# Mutating a nanobody against a mycobacterial phasin domain protein

The target is a phasin domain-containing protein from Mycobacterium.

Target sequence: MTRGAEERTPPSQPTLSSITAMQQWWSATQDDFNDMQKSAGDVQQAMTIFRPGALAAACQQVHDSAEVGLQSHLPSPDAELTAEIHAAIEDYHSAAHMCLAVAAGSPVDYDGEFLSSMSQADKHLRAARDIVKRTLSSI

Starting nanobody, numbered sequentially: QVQLVESGGGLVRTGGSLRLSCAASGSISSDIIMKWYRQAPGLQREWIATIYPSGRTRYASSVEGRFTGSRENEETVYLYLNNLEPEDTAVYYCEVLDYSTGESYWGQGTQVTVSS

Computed backbone of the complex, before any changes:
């Protein structure tokens, strides 16, 4: 049989209803994603300068962007997306606690653990955004 | 206030295994992240593992594959130490960070000694 390339679709494609659900969810959620990324950047900047009051405010904003902002939109329309956002929230939450402790004068050296948590959180948040992009660009 | 009690340390030979436990009590918030650290003589404290409320875990590269953290419930975690080596000799500490204050609560530590 020389006809070898029947164009079979992948087993799982977004349906029109799931794309619509994602559009509605993303419209409600996008600003909190942007706020999360801004908060993460601000705290990394504040760590570089190390001014305790500014650091504490930036750390608090990371916590609030994750635990109040992103968390308020879970569950998402997609189970993998929900899992990525939840993992990001956990990693940002851990990072925020560590930097609040540093800002409060803790002598504990969290630097490696903090950077690792922030890096993992960022990877999960990027994976989450990629899921949204893939779903929405199916149309 | 959060109070932490660690246990399960001891003397083992190289290649041996131990299970450490940490129980938190007191004014427990739902926002508890429990972590394991160790401190060898003359060295700085080293982060080992984080156990999230969800049960998701993260490990330092120095122990990944040998140590396994697990959560028994909201207030109790375990650390399984496998294939122990002499460089694993340390006091092992449990920590909880208080979300509202950024303050750390630490247990008393439990000694792990690995003999050759």
């Amino acid at each position: 049989m020389t006809r070898g390339a029947e164009e079979r679709t992948p087993p799982s494609q977004p349906t029109l209803s799931s794309i619509t659900a994602m559009q509605q969810w993303w419209s409600a959620t996008q600003d909190d994603f942007n706020d999360m990324q801004k908060s993460a950047g601000d705290v990394q900047q504040a760590m570089t300068i190390f001014r305790p009051g500014a650091l504490a405010a930036a750390c608090q904003q990371v916590h609030d962007s994750a635990e109040v902002g992103l968390q308020s939109h879970l569950p998402s329309p997609d189970a993998e997306l929900t899992a990525e956002i939840h993992a990001a929230i956990e990693d940002y939450h851990s990072a925020a606690h560590m930097c609040l402790a540093v800002a409060a004068g803790s002598p504990v050296d969290y630097d490696g653990e903090f950077l690792s948590s922030m890096s993992q959180a960022d990877k999960h948040l990027r994976a989450a955004r990629d899921i949204v992009k893939r779903t929405l660009s199916s149309i | 206030q959060v109070q932490l009690v660690e246990s399960g340390g001891g003397l083992v030979r190289t290649g041996g295994s131990l299970r450490l436990s940490c129980a938190a009590s007191g004014s427990i918030s739902s926002d508890i992240i429990m972590k394991w650290y160790r401190q060898a003589p003359g060295l700085q404290r080293e982060w080992i593992a984080t156990i999230y409320p969800s049960g998701r875990t993260r490990y330092a590269s120095s122990v990944e594959g040998r140590f396994t953290g697990s959560r028994e419930n909201e207030e109790t975690v375990y650390l399984y130490l496998n294939n122990l080596e002499p460089e694993d000799t340390a006091v092992y500490y449990c920590e909880v960070l208080d979300y509202s204050t950024g303050e750390s609560y630490w247990g008393q530590g439990t000694q792990v000694t690995v003999s050759s």

All structures and binding changes here are computed, and none has been checked by measurement.

## Trial 1: R58→T

Problem: What does R58→T in CDR2 do to the starting template?

Solution: It is predicted to weaken binding. R58 hydrogen-bonds to target S116 and S117. Threonine may be too short to replace those bonds, though the variant cannot be placed reliably.

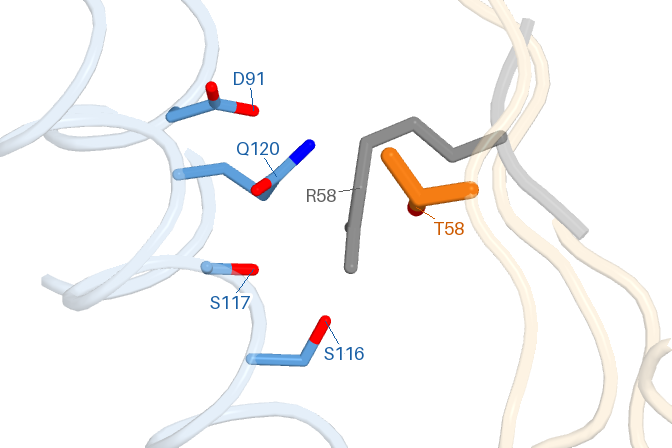
R58→T near target S116 and S117, with the old side chain gray, the new one orange and target residues blue. The close-ups each come from a single predicted structure, whose polar contacts are dashed; some don't hold up in repeat predictions, and the text doesn't count them.

## Trial 2: Y52→H/S104→T

Problem: How does Y52→H in CDR2 fare with S104→T in CDR3?

Solution: Predicted binding is about the same, so the template stays. Histidine preserves tyrosine's contact with target E90 and hydrogen bond to D91, but loses S94. Binder position 104 only grazes the target as serine and makes no lasting contact as threonine.

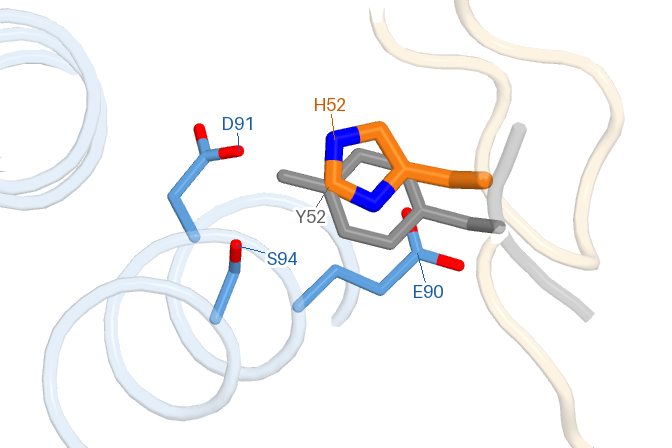
Y52→H beside target E90, D91 and S94.

## Trial 3: Y52→K/Y99→R

Problem: What happens with Y52→K in CDR2 and Y99→R in CDR3?

Solution: The pair is predicted to weaken binding. Flexible, positive chains replace rings that rest against target E90 and S94 (Y52) and H63 and H97 (Y99). The resulting pose is uncertain, and neither mutation can be singled out.

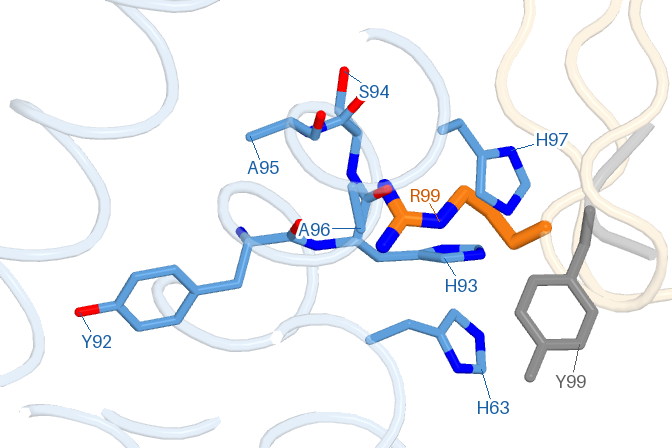
Y99→R overlaid on the template's pose, near target H63, H93 and H97.

## Trial 4: R58→N

Problem: What does R58→N change?

Solution: This mutation is predicted to strengthen binding and enters the template. Position 58 trades its hydrogen bonds to target S116 and S117 for one to D91, whose carboxylate plausibly suits a short amide. Binder W47 gains contact with target S116 and R56 bonds to the target backbone at A87, while binder E95 loses its bond to target Y110.

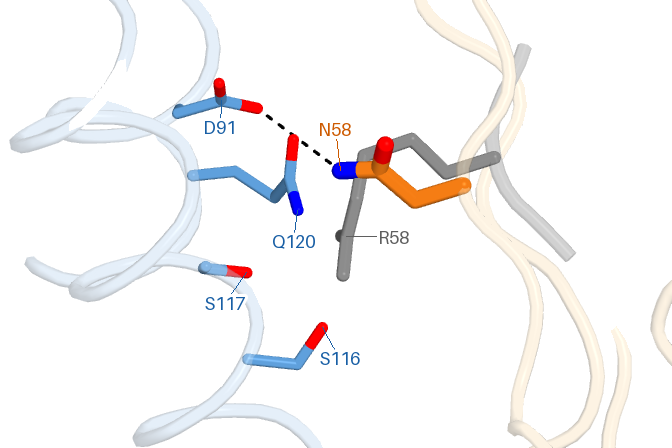
R58→N among target D91, S116, S117 and Q120.

## Trial 5: R56→Y

Problem: How does the template respond to R56→Y in CDR2?

Solution: Binding is predicted to weaken sharply. R56 forms salt bridges with target E90 and D91, besides bonding to A87. Neutral tyrosine cannot pair those charges, a likely cause, although its placement is unresolved.

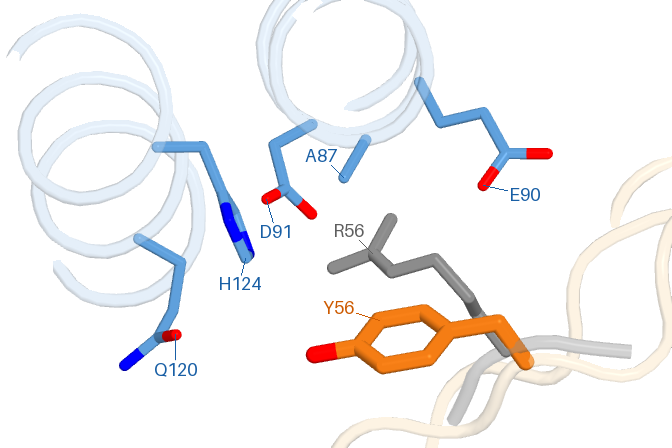
R56→Y overlaid on the template's pose, near target A87, E90 and D91.

## Trial 6: N58→K

Problem: What is the effect of N58→K?

Solution: It is predicted to weaken binding greatly. Lysine could in principle pair with target D91, asparagine's partner, but no dependable pose emerges. Positive charge evidently does not guarantee a fit.

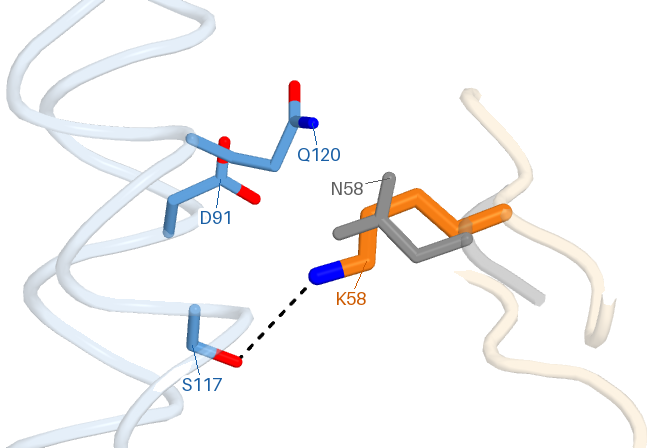
N58→K near target D91, S117 and Q120.

## Trial 7: T50→H

Problem: Where does T50→H in CDR2 lead?

Solution: A large strengthening of binding is predicted, and H50 joins the template. Like threonine, histidine hydrogen-bonds to target E113, but its ring also lies against that residue, probably filling the space better. Binder Y52 gains a bond to the target backbone at E90, while binder K35 loses its snug fit against E113.

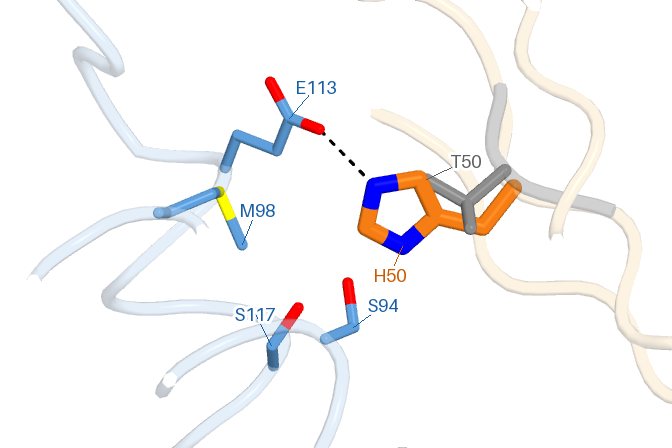
T50→H with target S94, M98, E113 and S117.

## Trial 8: I33→V

Problem: Does I33→V in CDR1 matter?

Solution: The mutation is predicted to weaken binding. Isoleucine just brushes target S94, while the smaller valine makes no consistent contact. Binder Y52 also loses its bond to the target backbone at E90, so I33 may help support neighboring residues.

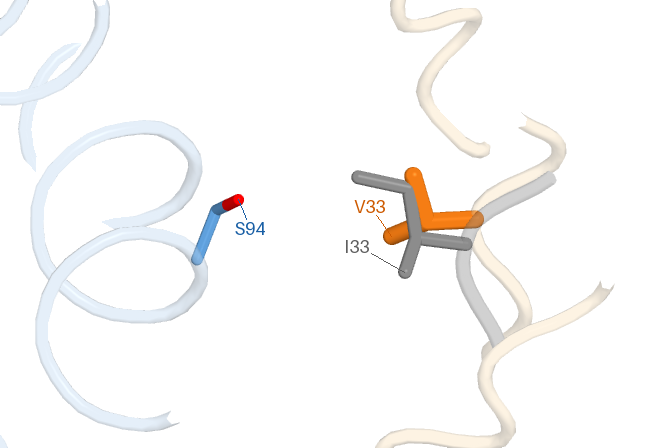
I33→V beside target S94.

## Trial 9: N58→R/Y99→F

Problem: How do N58→R and Y99→F work together?

Solution: Together they are predicted to weaken binding. Arginine returns to target S116 and S117, giving up the bond to D91. Phenylalanine keeps tyrosine's contact with target H93 but loses H97. Binder W47 and Y52 also shed contacts, and either mutation could be responsible.

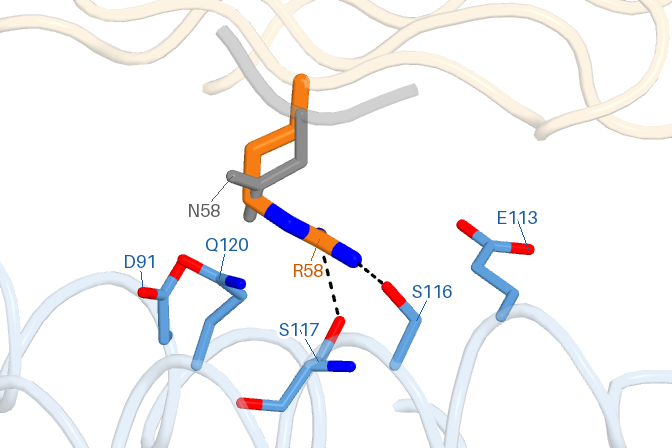
N58→R among target D91, S116, S117 and Q120.

## Trial 10: R56→Y/N58→R

Problem: What follows from R56→Y/N58→R?

Solution: Much weaker binding is predicted. The pair removes both R56's salt bridges to target E90 and D91 and N58's bond to D91. An arginine two positions along apparently cannot compensate, though the pose is too uncertain to show why.

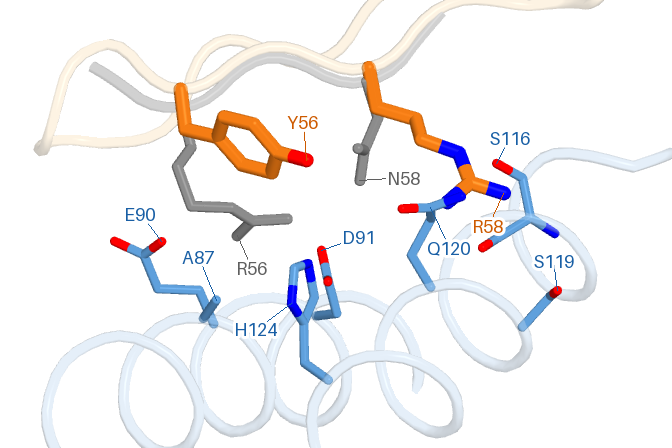
R56→Y/N58→R overlaid on the template's pose, near target E90, D91 and Q120.

## Trial 11: R56→Y

Problem: What does R56→Y alone do now that the template carries H50?

Solution: It is again predicted to weaken binding sharply. Tyrosine sits against target A87 and hydrogen-bonds to D91 and H124, but the salt bridges are gone, as are the bonds from binder 56 and Y52 to the target backbone. Neutral contacts seem a poor substitute for charge pairing here.

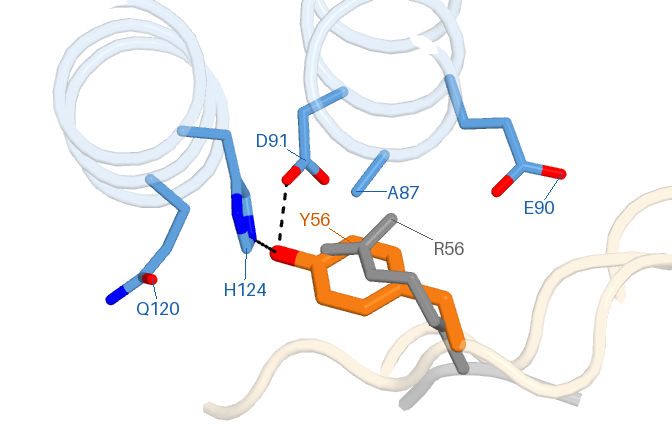
R56→Y among target A87, E90, D91 and H124.

## Trial 12: Y52→F/P53→K

Problem: What comes of Y52→F/P53→K in CDR2?

Solution: The pair is predicted to strengthen binding, and both mutations enter the template. Phenylalanine stays against target E90 and D91, without tyrosine's hydrogen bonds or S94 contact. P53 skims target E90, whereas K53 has no stable partner. The contacts do not explain the gain, and neither mutation can take sole credit.

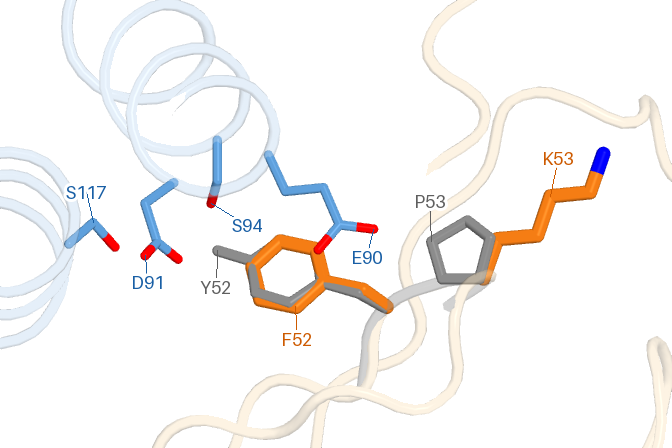
Y52→F/P53→K near target E90, D91 and S94.

## Trial 13: F52→N

Problem: How does F52→N compare?

Solution: Asparagine is predicted to weaken binding. It hydrogen-bonds to target D91 and S94 but loses the ring's close fit against D91. Despite some new contacts elsewhere, binder N58 loses its bond to D91 and framework Y37 lets go of target E113. Bulk at 52 may matter more than extra hydrogen bonds.

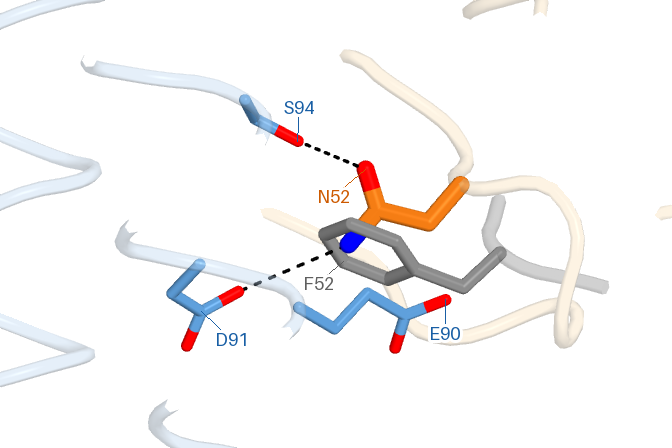
F52→N beside target E90, D91 and S94.

## Trial 14: Y59→F/L97→R

Problem: What about Y59→F in CDR2 with L97→R in CDR3?

Solution: A steep weakening of binding is predicted. Either ring at 59 only grazes target S116. Leucine nestles against target H97, whereas arginine merely brushes H97 and A101, and binder F52 loses contact with target D91. Losing leucine's nonpolar surface is a plausible cause, but neither mutation is tested alone.

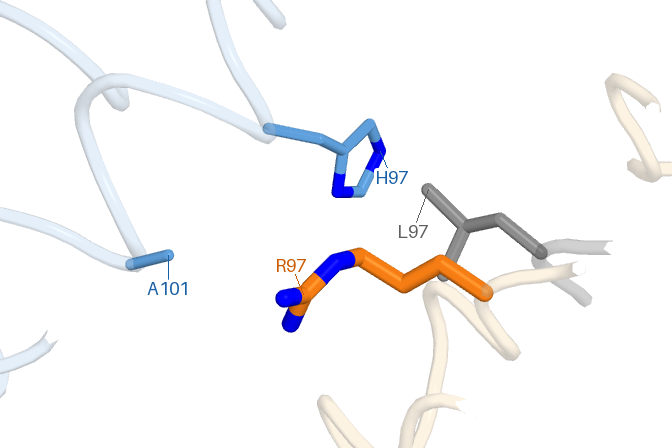
L97→R near target H97 and A101.

## Trial 15: Y99→S

Problem: What does Y99→S do in CDR3?

Solution: It is predicted to weaken binding. Tyrosine spans target H93 and H97. Serine keeps the H97 contact and adds a hydrogen bond to it through its own backbone, but misses H93, suggesting that the large ring's coverage is worth more.

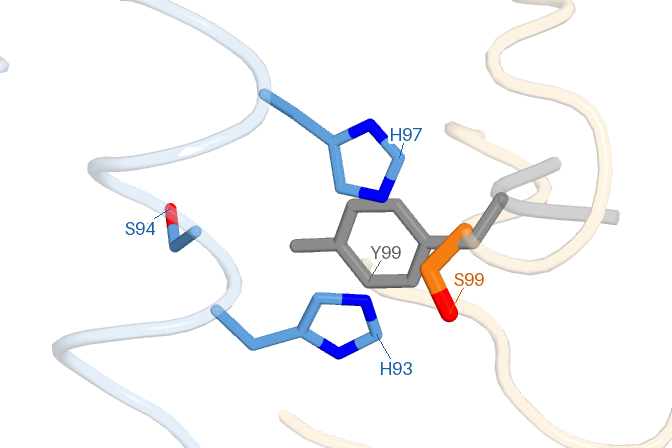
Y99→S near target H93, S94 and H97.

## Trial 16: F52→H/N58→Q

Problem: How does F52→H/N58→Q turn out?

Solution: Weaker binding is predicted, and the template stays. Histidine trades phenylalanine's close fit against target D91 for a hydrogen bond. The longer glutamine still touches target Q120 but bonds to S116 and S117 instead of D91, as arginine does. That switch may contribute, though the two effects cannot be separated.

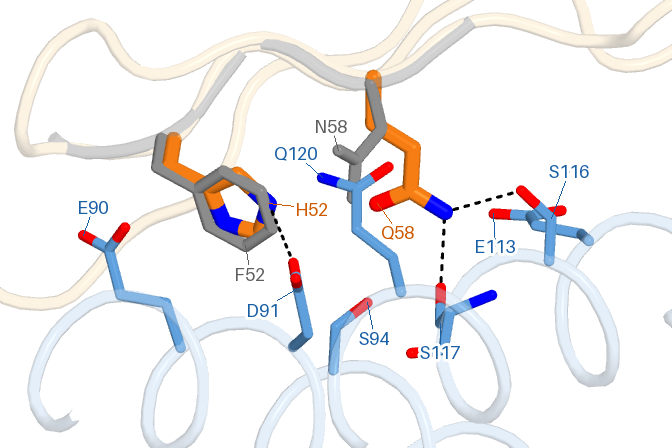
F52→H/N58→Q among target E90, D91, S116, S117 and Q120.

## The final design

The best design carries T50→H/Y52→F/P53→K/R58→N. It is predicted to bind much more strongly than the starting nanobody, with a confidently modelled interface.

Final sequence: QVQLVESGGGLVRTGGSLRLSCAASGSISSDIIMKWYRQAPGLQREWIAHIFKSGRTNYASSVEGRFTGSRENEETVYLYLNNLEPEDTAVYYCEVLDYSTGESYWGQGTQVTVSS

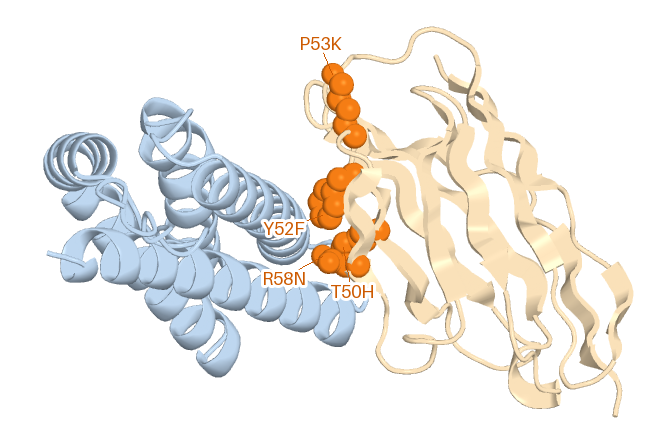
The final complex, with the target pale blue, the binder pale orange and side chains that differ from the start as orange spheres.

## What this target wants

The predictions favor a binder that engages two acidic sites on the target's helices. At target E90 and D91, they favor arginine at binder 56 for salt bridges, a short amide at 58 to reach D91, and a ring at 52, with binder S54 bonding to E90. The best design has F52, tested as a replacement for tyrosine only alongside K53.

At target E113, they favor histidine at binder 50, joined by a salt bridge from K35, a hydrogen bond from Y37 and the ring of W47. Against target H93 and H97, they favor broad side chains, with binder L97 on H97 and Y99 across both.

The predictions argue against tyrosine at binder 56, threonine, lysine or arginine at 58, and smaller side chains at 33, 52 or 99, as with valine, asparagine and serine. Arginine at 97 or 99 is also suspect, though tested only in pairs. Extra hydrogen bonds are not by themselves expected to strengthen binding, especially when they cost a salt bridge or a well-seated ring.